The target is a sigma factor from Nocardioides, possibly a single domain of it.

Target sequence: MTTTPPRPTVVPDALDDTLAHLVQRASVGDLEAFGELYDATAGPVYGLALDVLGDADLACEVVREAFAELWAYAPSWTPAHGPAAAWIVATTHRLAVAHVRTHGTAVPAGPSNAAPVLDGLDPDEQHAVRLVYFGGRTVSQVAHSTGTSDGVVAGRLGSALRAIRDAARRDDVA

Starting nanobody, numbered sequentially rather than by an antibody scheme: QVQLVETGGGLVQPGGSLRLSCTASGFTISNNFMTWYRQAPGKQRELVAVIGSSGSLTNYTDSVRGRFTISRDNTKNMVYLQMNSLKPEDTAVYYCNVLWSDSWGQGTQVTVSS

Co-folded model of the target and the binder:
């Protein structure tokens, strides 16, 4: 059982600066920067989730939830909160532990702020998010597999990410 | 067989230049951040440079900034490190790797001596 946070990984300064830069660009709506953030961190996020959950399918769901939450709340993050890597790890760990605590390793949709936001998206938007960011596919691969253009897939993804951010902004106003 | 092979190292005088190459086989680098690390004798391996999956995002450790340039060619499945204005402190074995991987190749030796 995971009752304590994982030990922090030593992350070189230049790499953490790069992650922080990507988070800051994502906070102002830069979709390309968010894609780079995913490419840089999806492996460690999956690895952490798998380590906590011991189940590959649940770990993939945590990856989906983590990146939706990172996108949604990037505007609220600053370097004053600590290293970007620490925020990403803490987000991932919290989501994975929530799955364990609710129903052991077999849990319905996660308890995170991100799951309801994803469910509220248009079906084409949900599909794009799930294929690009959670299936490991690129925009071009998704376009090919769905018989459409890169521009259409990118547009759907952009619309989905804007909707996620708008929902998160409403939740943050207290 | 997943493999990263580093080449281009050698002996060079201070102020000189070298270009390191990294050839990947058994997988594609296209969706991976790629890195160069180096390890001097008796020291821990340290990050030198990182490049994003598209090639547009790069960063460097402070000691090499402005002197070294990381680049990639996804169609050739290769990563490069252009090393200019070399100093004796740059003497090390240089390693190419996928970001976060702890599986290392043999590396390529760079020796900067007067």
């Amino acid at each position: 059982m995971t009752t304590t946070p994982p030990r922090p990984t030593v992350v070189p300064d230049a790499l953490d600066d790069t992650l922080a830069h990507l988070v800051q660009r994502a906070s102002v709506g830069d979709l390309e920067a968010f894609g780079e953030l995913y490419d840089a961190t999806a492996g460690p996020v999956y690895g952490l989730a798998l380590d906590v959950l011991g189940d590959a399918d649940l770990a993939c769901e945590v990856v989906r939830e983590a990146f939706a939450e990172l996108w949604a709340y990037a505007p609220s993050w600053t370097p004053a909160h600590g290293p970007a890597a620490a925020w990403i790890v803490a987000t991932t760990h919290r989501l994975a532990v929530a799955h364990v605590r609710t129903h052991g390793t077999a849990v319905p949709a996660g308890p995170s702020n991100a799951a309801p936001v994803l469910d509220g998206l248009d079906p084409d938007e949900q599909h794009a998010v799930r294929l690009v960011y959670f299936g490991g596919r690129t925009v071009s691969q998704v376009a090919h597999s769905t018989g459409t253009s890169d521009g259409v897939v990118a547009g759907r993804l952009g619309s989905a990410l804007r909707a996620i951010r708008d929902a998160a902004r409403r939740d943050d106003v207290a | 067989q997943v493999q990263l092979v580093e080449t281009g190292g050698g002996l060079v005088q201070p102020g000189g230049s070298l270009r390191l190459s990294c050839t990947a086989s058994g997988f594609t680098i296209s969706n991976n951040f790629m890195t160069w690390y180096r390890q001097a004798p008796g020291k821990q391996r340290e990050l030198v440079a990182v490049i994003g999956s598209s090639g547009s995002l790069t960063n460097y450790t402070d000691s090499v900034r402005g002197r070294f340039t990381i680049s990639r060619d996804n169609t050739k499945n290769m990563v490069y490190l252009q090393m200019n204005s070399l100093k004796p402190e740059d003497t090390a074995v240089y390693y190419c790797n996928v970001l976060w991987s702890d599986s290392w190749g043999q590396g390529t030796q760079v020796t900067v001596s007067s």

All structures and binding outcomes here are computed, and none has been measured.

## N31H/S53V

What does N31H/S53V do, in the binder's CDR1 and CDR2?

Prediction: Computed binding falls sharply, with no reliable pose. N31 only grazes the target, but S53 hydrogen-bonds to target E36 and D39. Valine lacks serine's hydroxyl, a plausible cause, though the two edits can't be separated.

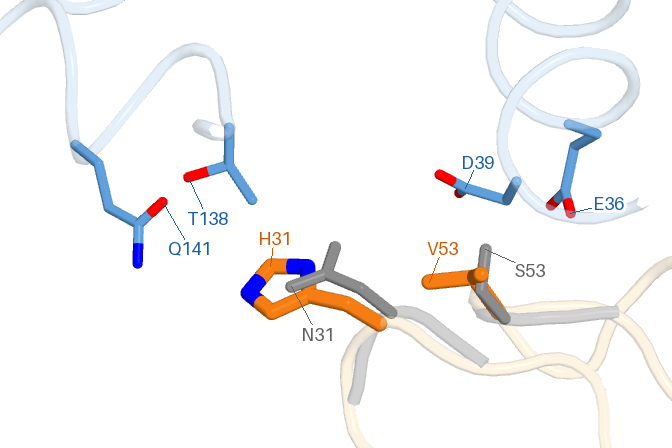
N31H/S53V overlaid on the earlier pose near target E36, D39, T138 and Q141, with old side chains gray, new ones orange and target residues blue. Throughout, dashed lines are the polar contacts of just the one model drawn; the text counts only contacts that most of the models share.

## F33P/L57W

How does the binder respond to F33P/L57W?

Prediction: The pair is predicted to weaken binding greatly, leaving the pose uncertain. F33 lies against target L22, E36, D39 and A40, and L57 against T18 and L22. Proline removes an aromatic ring and constrains the backbone, while tryptophan adds bulk. Either could be responsible.

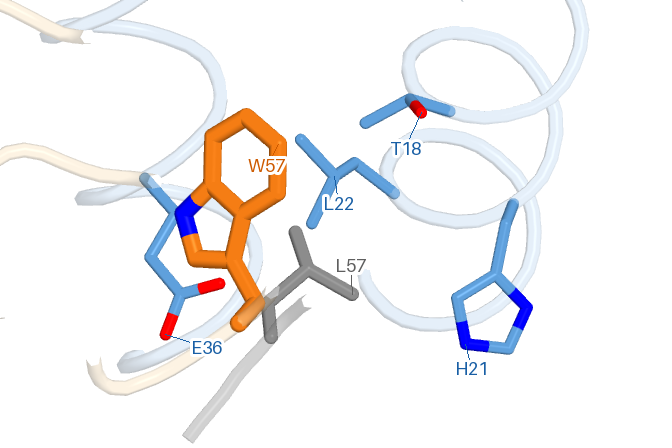
L57W beside target T18, H21, L22 and E36.

## L57F

What about L57F alone, in CDR2?

Prediction: This mutant ranks far worse, with no trustworthy pose. Phenylalanine is hydrophobic like leucine, so the space by target T18 and L22 may be selective for shape.

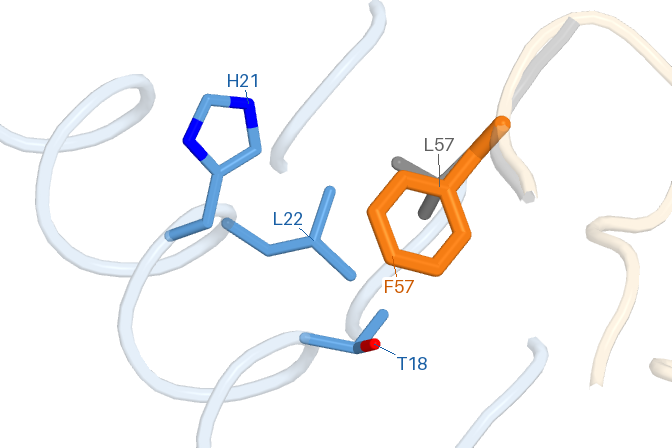
L57F overlaid on the earlier pose near target T18, H21 and L22.

## N59Y/W100F

How does N59Y/W100F fare, in CDR2 and CDR3?

Prediction: Predicted affinity is much lower, and the binder's placement is unresolved. N59 hydrogen-bonds to target T18 and the A14 backbone. W100 touches V11, L15 and P44 and hydrogen-bonds to the A40 backbone. Tyrosine is much larger than asparagine and phenylalanine lacks the indole NH, so both edits are suspects.

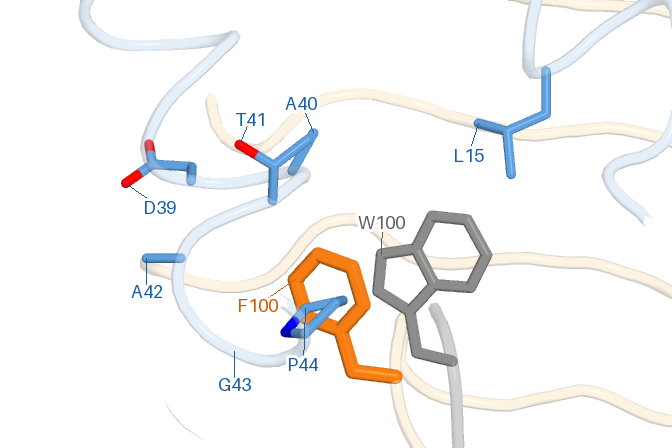
W100F overlaid on the earlier pose near target L15, A40 and P44.

## V50I

What does one more carbon, V50I in CDR2, do?

Prediction: It is predicted to strengthen binding, and the mutant becomes the current lead. V50 just brushes target T18, whereas I50 rests against L15. The longer side chain probably buries more hydrophobic surface.

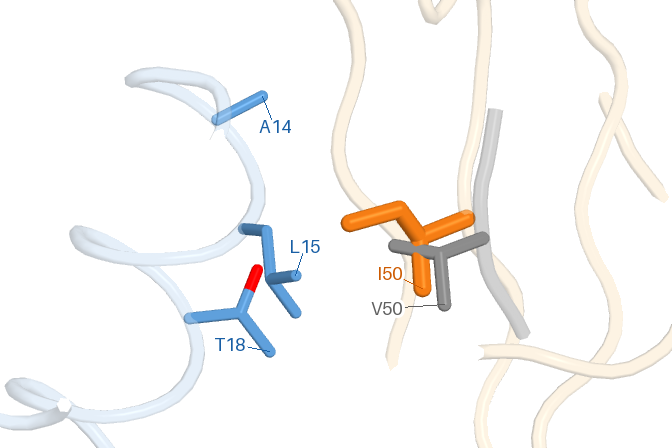
V50I beside target A14, L15 and T18.

## N32K/L99I

What happens when N32K/L99I is added, in CDR1 and CDR3?

Prediction: Computed binding goes up, and both edits join the current lead. Binder residue 32 has no lasting target contact before or after. I99 keeps leucine's contact with target L15 but loses A40. These contacts don't explain the gain, and neither edit can be credited alone.

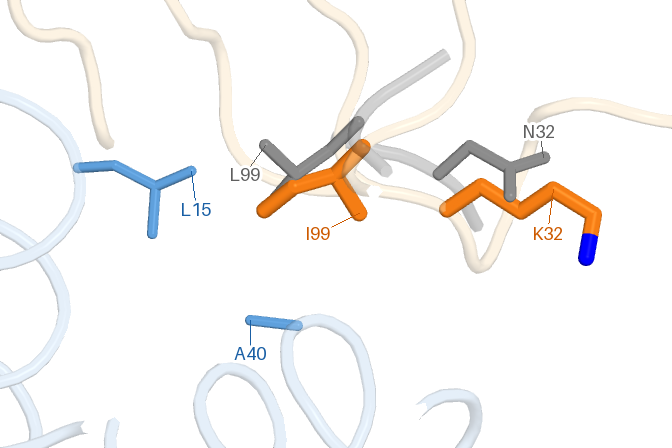
N32K/L99I with target L15 and A40.

## N59I

How does a hydrophobic swap, N59I, play out?

Prediction: It is predicted to destabilize the complex severely, and no dependable pose emerges. Isoleucine can't reproduce the amide's hydrogen bonds to target A14 and T18. Tyrosine's earlier showing also fits a need for a compact polar group here.

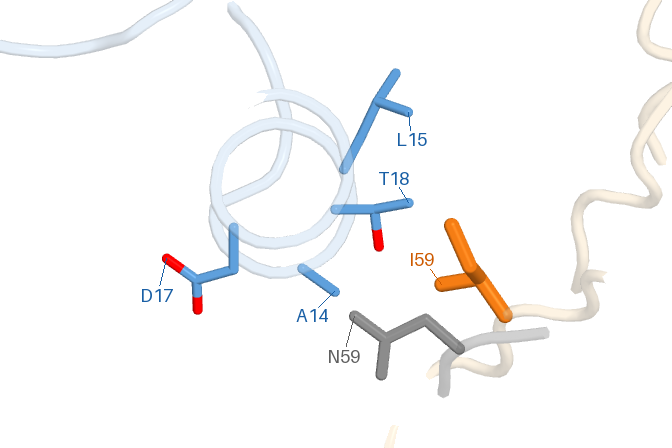
N59I beside target A14, L15, D17 and T18.

## G52F

What follows from placing a ring in CDR2 with G52F?

Prediction: The mutant ranks much worse and has no well-defined pose. G52 sits just within reach of target E36. A ring may crowd the interface or distort the loop carrying binder S53 and S54.

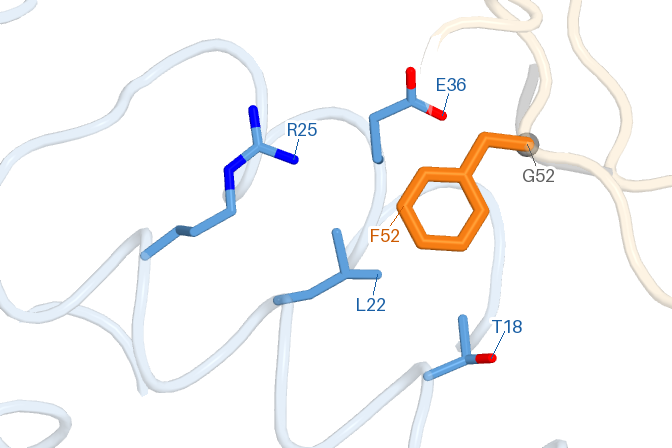
G52F beside target T18, L22, R25 and E36.

## S53G

What does trimming a side chain with S53G do?

Prediction: Predicted affinity is lower. S53 touches and hydrogen-bonds to target D39, while glycine makes no stable contact. Binder S54 also loses its hydrogen bond to E36, and F33 its contact with L22, although framework L47 gains one with L15. The serine seems to help seat its neighbors.

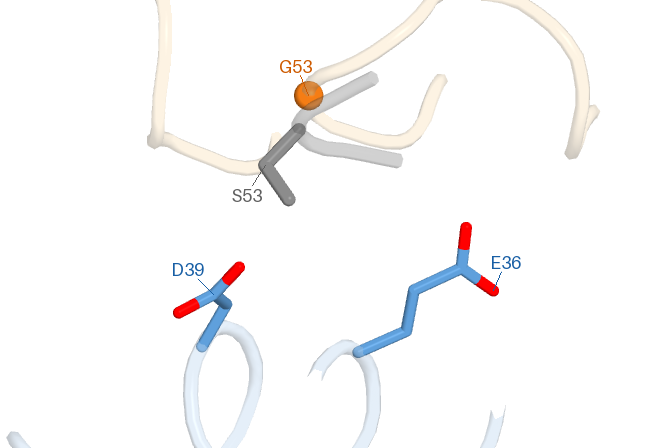
S53G beside target E36 and D39.

## N31Y

How does an aromatic edit in CDR1, N31Y, compare?

Prediction: Computed binding goes down. N31 skims target D39 and G136, while tyrosine settles against T138. The contacts don't explain the drop, but they show that a new contact needn't help.

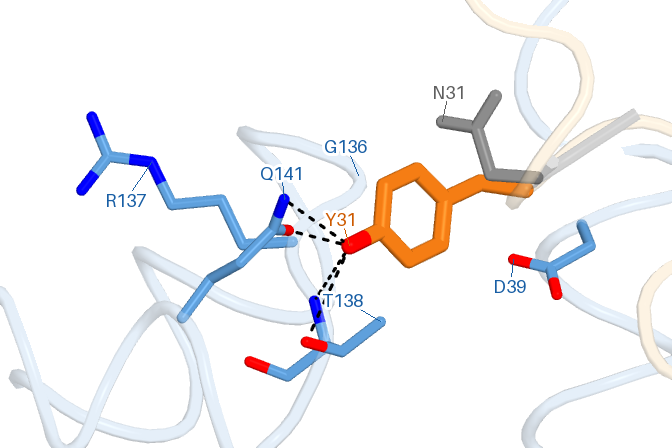
N31Y beside target D39, G136, R137, T138 and Q141.

## F33K

What does F33K do, with target E36 and D39 nearby?

Prediction: It is predicted to weaken binding drastically, leaving no credible pose. Lysine complements those acids in charge, but F33 also covers target L22 and A40. The site probably needs a broad nonpolar face, which proline lacks too.

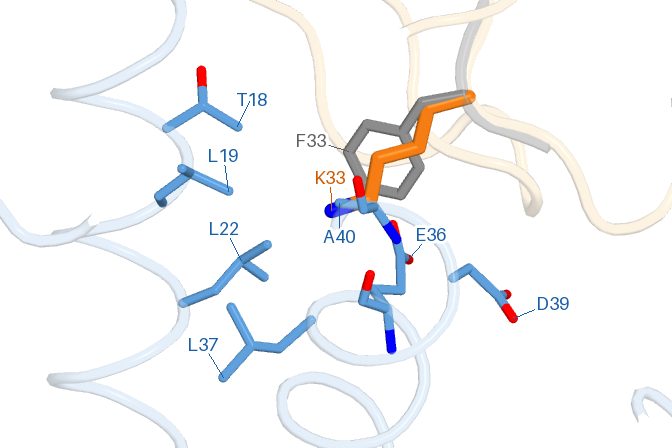
F33K overlaid on the earlier pose near target L22, E36, D39 and A40.

## N31K

And a lysine two positions earlier, N31K?

Prediction: This edit is predicted to stabilize the complex and is carried into the current lead. Where asparagine hardly reaches target D39 and G136, lysine lies against both and forms a salt bridge with D39. That charge pairing, which tyrosine can't offer, likely explains the gain.

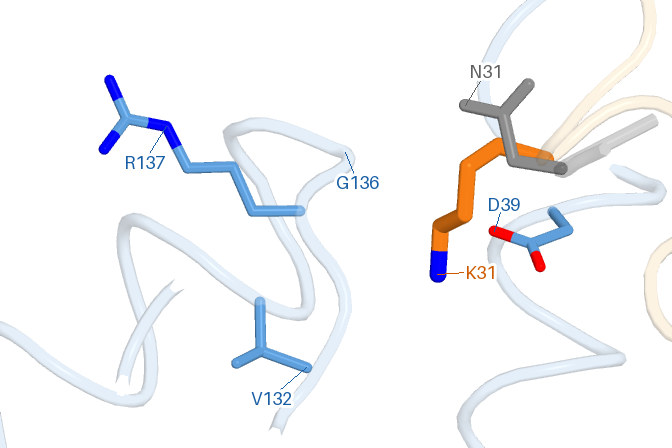
N31K beside target D39, V132, G136 and R137.

## W100D

What is the effect of W100D in CDR3?

Prediction: Computed binding drops steeply, and the pose becomes unreliable. In the current lead, W100 spans target V11, L15, L19 and P44 and hydrogen-bonds to the A40 backbone. Aspartate presumably leaves that hydrophobic patch uncovered and brings a charge that is costly to bury.

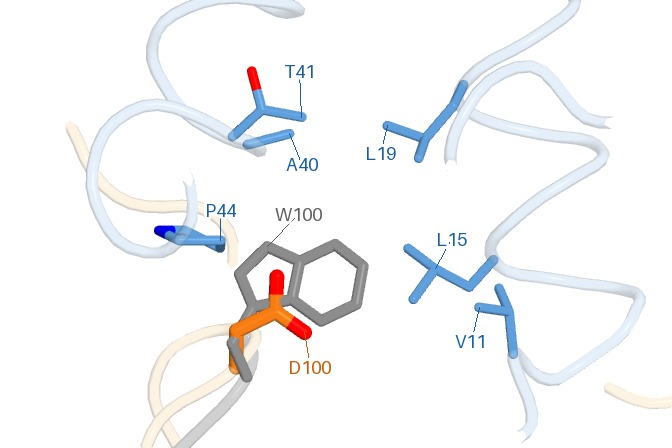
W100D beside target V11, L15, L19, A40, T41 and P44.

## S56K

What does a positive charge in CDR2, S56K, bring?

Prediction: Predicted affinity is about the same, so the current lead stands. A glancing contact with target E36 becomes an equally faint one with E32, and no salt bridge forms. Merely being near an acid appears to add little.

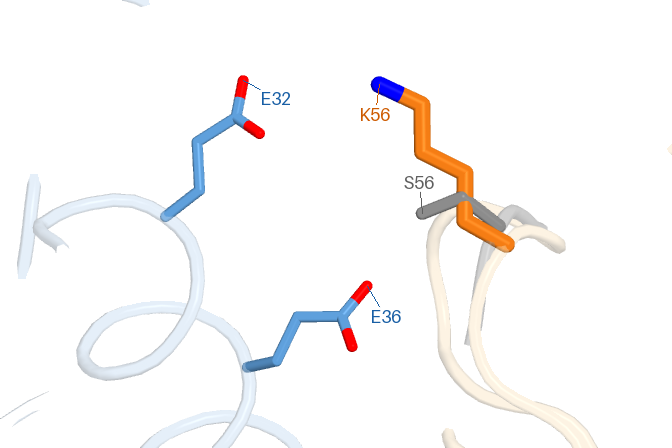
S56K beside target E32 and E36.

## S53R/S56N

How does CDR2 take S53R/S56N?

Prediction: The mutant ranks far worse. R53 forms a salt bridge with target D39, but serine's hydrogen bonds to E36 and D39 disappear. So do binder K31's salt bridge to D39 and S54's hydrogen bond to E36, while N56 makes no persistent contact. Arginine may compete with K31 and displace the loop, though its effect isn't isolated.

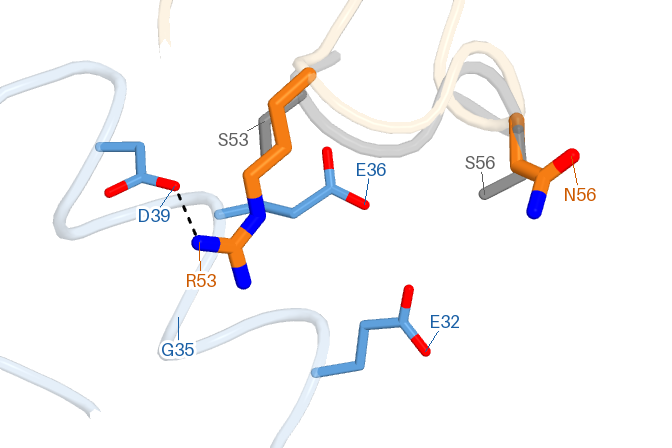
S53R/S56N beside target E32, G35, E36 and D39.

## S56Y

What about S56Y by itself?

Prediction: It is predicted to weaken binding. Tyrosine gives up serine's light touch on target E36 and finds no regular partner. So small a contact change leaves the decline unexplained.

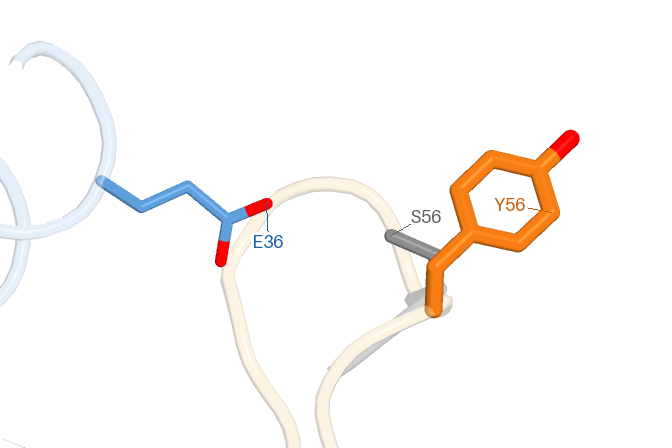
S56Y near target E36.

## F33N/L57D

What comes of two polar substitutions, F33N/L57D?

Prediction: Predicted affinity is far lower, with no convincing pose. Binder F33 and L57 both cover target L22, and the pair probably strips away that nonpolar packing. Their separate contributions are unknown.

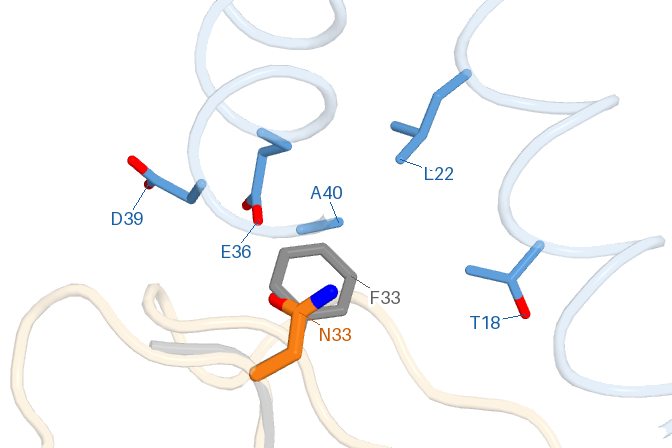
F33N overlaid on the earlier pose near target T18, L22, E36, D39 and A40.

## The resulting design

The best design overall carries N31K/N32K/V50I/L99I. It ranks far better than the starting nanobody, and its predicted interface is moderately confident.

Final sequence: QVQLVETGGGLVQPGGSLRLSCTASGFTISKKFMTWYRQAPGKQRELVAIIGSSGSLTNYTDSVRGRFTISRDNTKNMVYLQMNSLKPEDTAVYYCNVIWSDSWGQGTQVTVSS

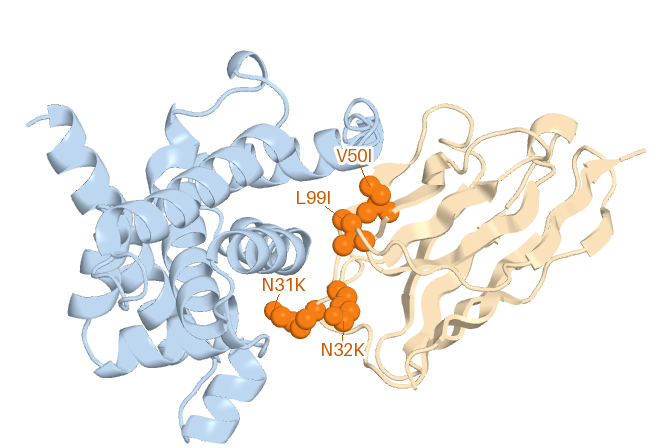
The whole final complex, with the target pale blue, the binder pale orange and side chains that differ from the start as orange spheres.

## What this target wants

The predictions favor well-fitted hydrophobic side chains over the target's nonpolar surface. Binder W100 covers V11, L15, L19 and P44, F33 covers L22 and A40, and L57 meets T18 and L22. Isoleucine at binder position 50 extends this packing to L15. I99 touches L15 too, but its predicted benefit is shared with K32.

They also favor compact hydrogen-bonding groups: binder N59 for target A14 and T18, and S53 and S54 for the acidic E36 and D39. Lysine at binder position 31 adds a salt bridge to D39.

They disfavor charge at binder positions 33 and 100, aromatic rings at 31, 52, 56 and 57, and giving up S53 or N59. A new salt bridge looks worthwhile when it leaves the existing packing and hydrogen bonds in place.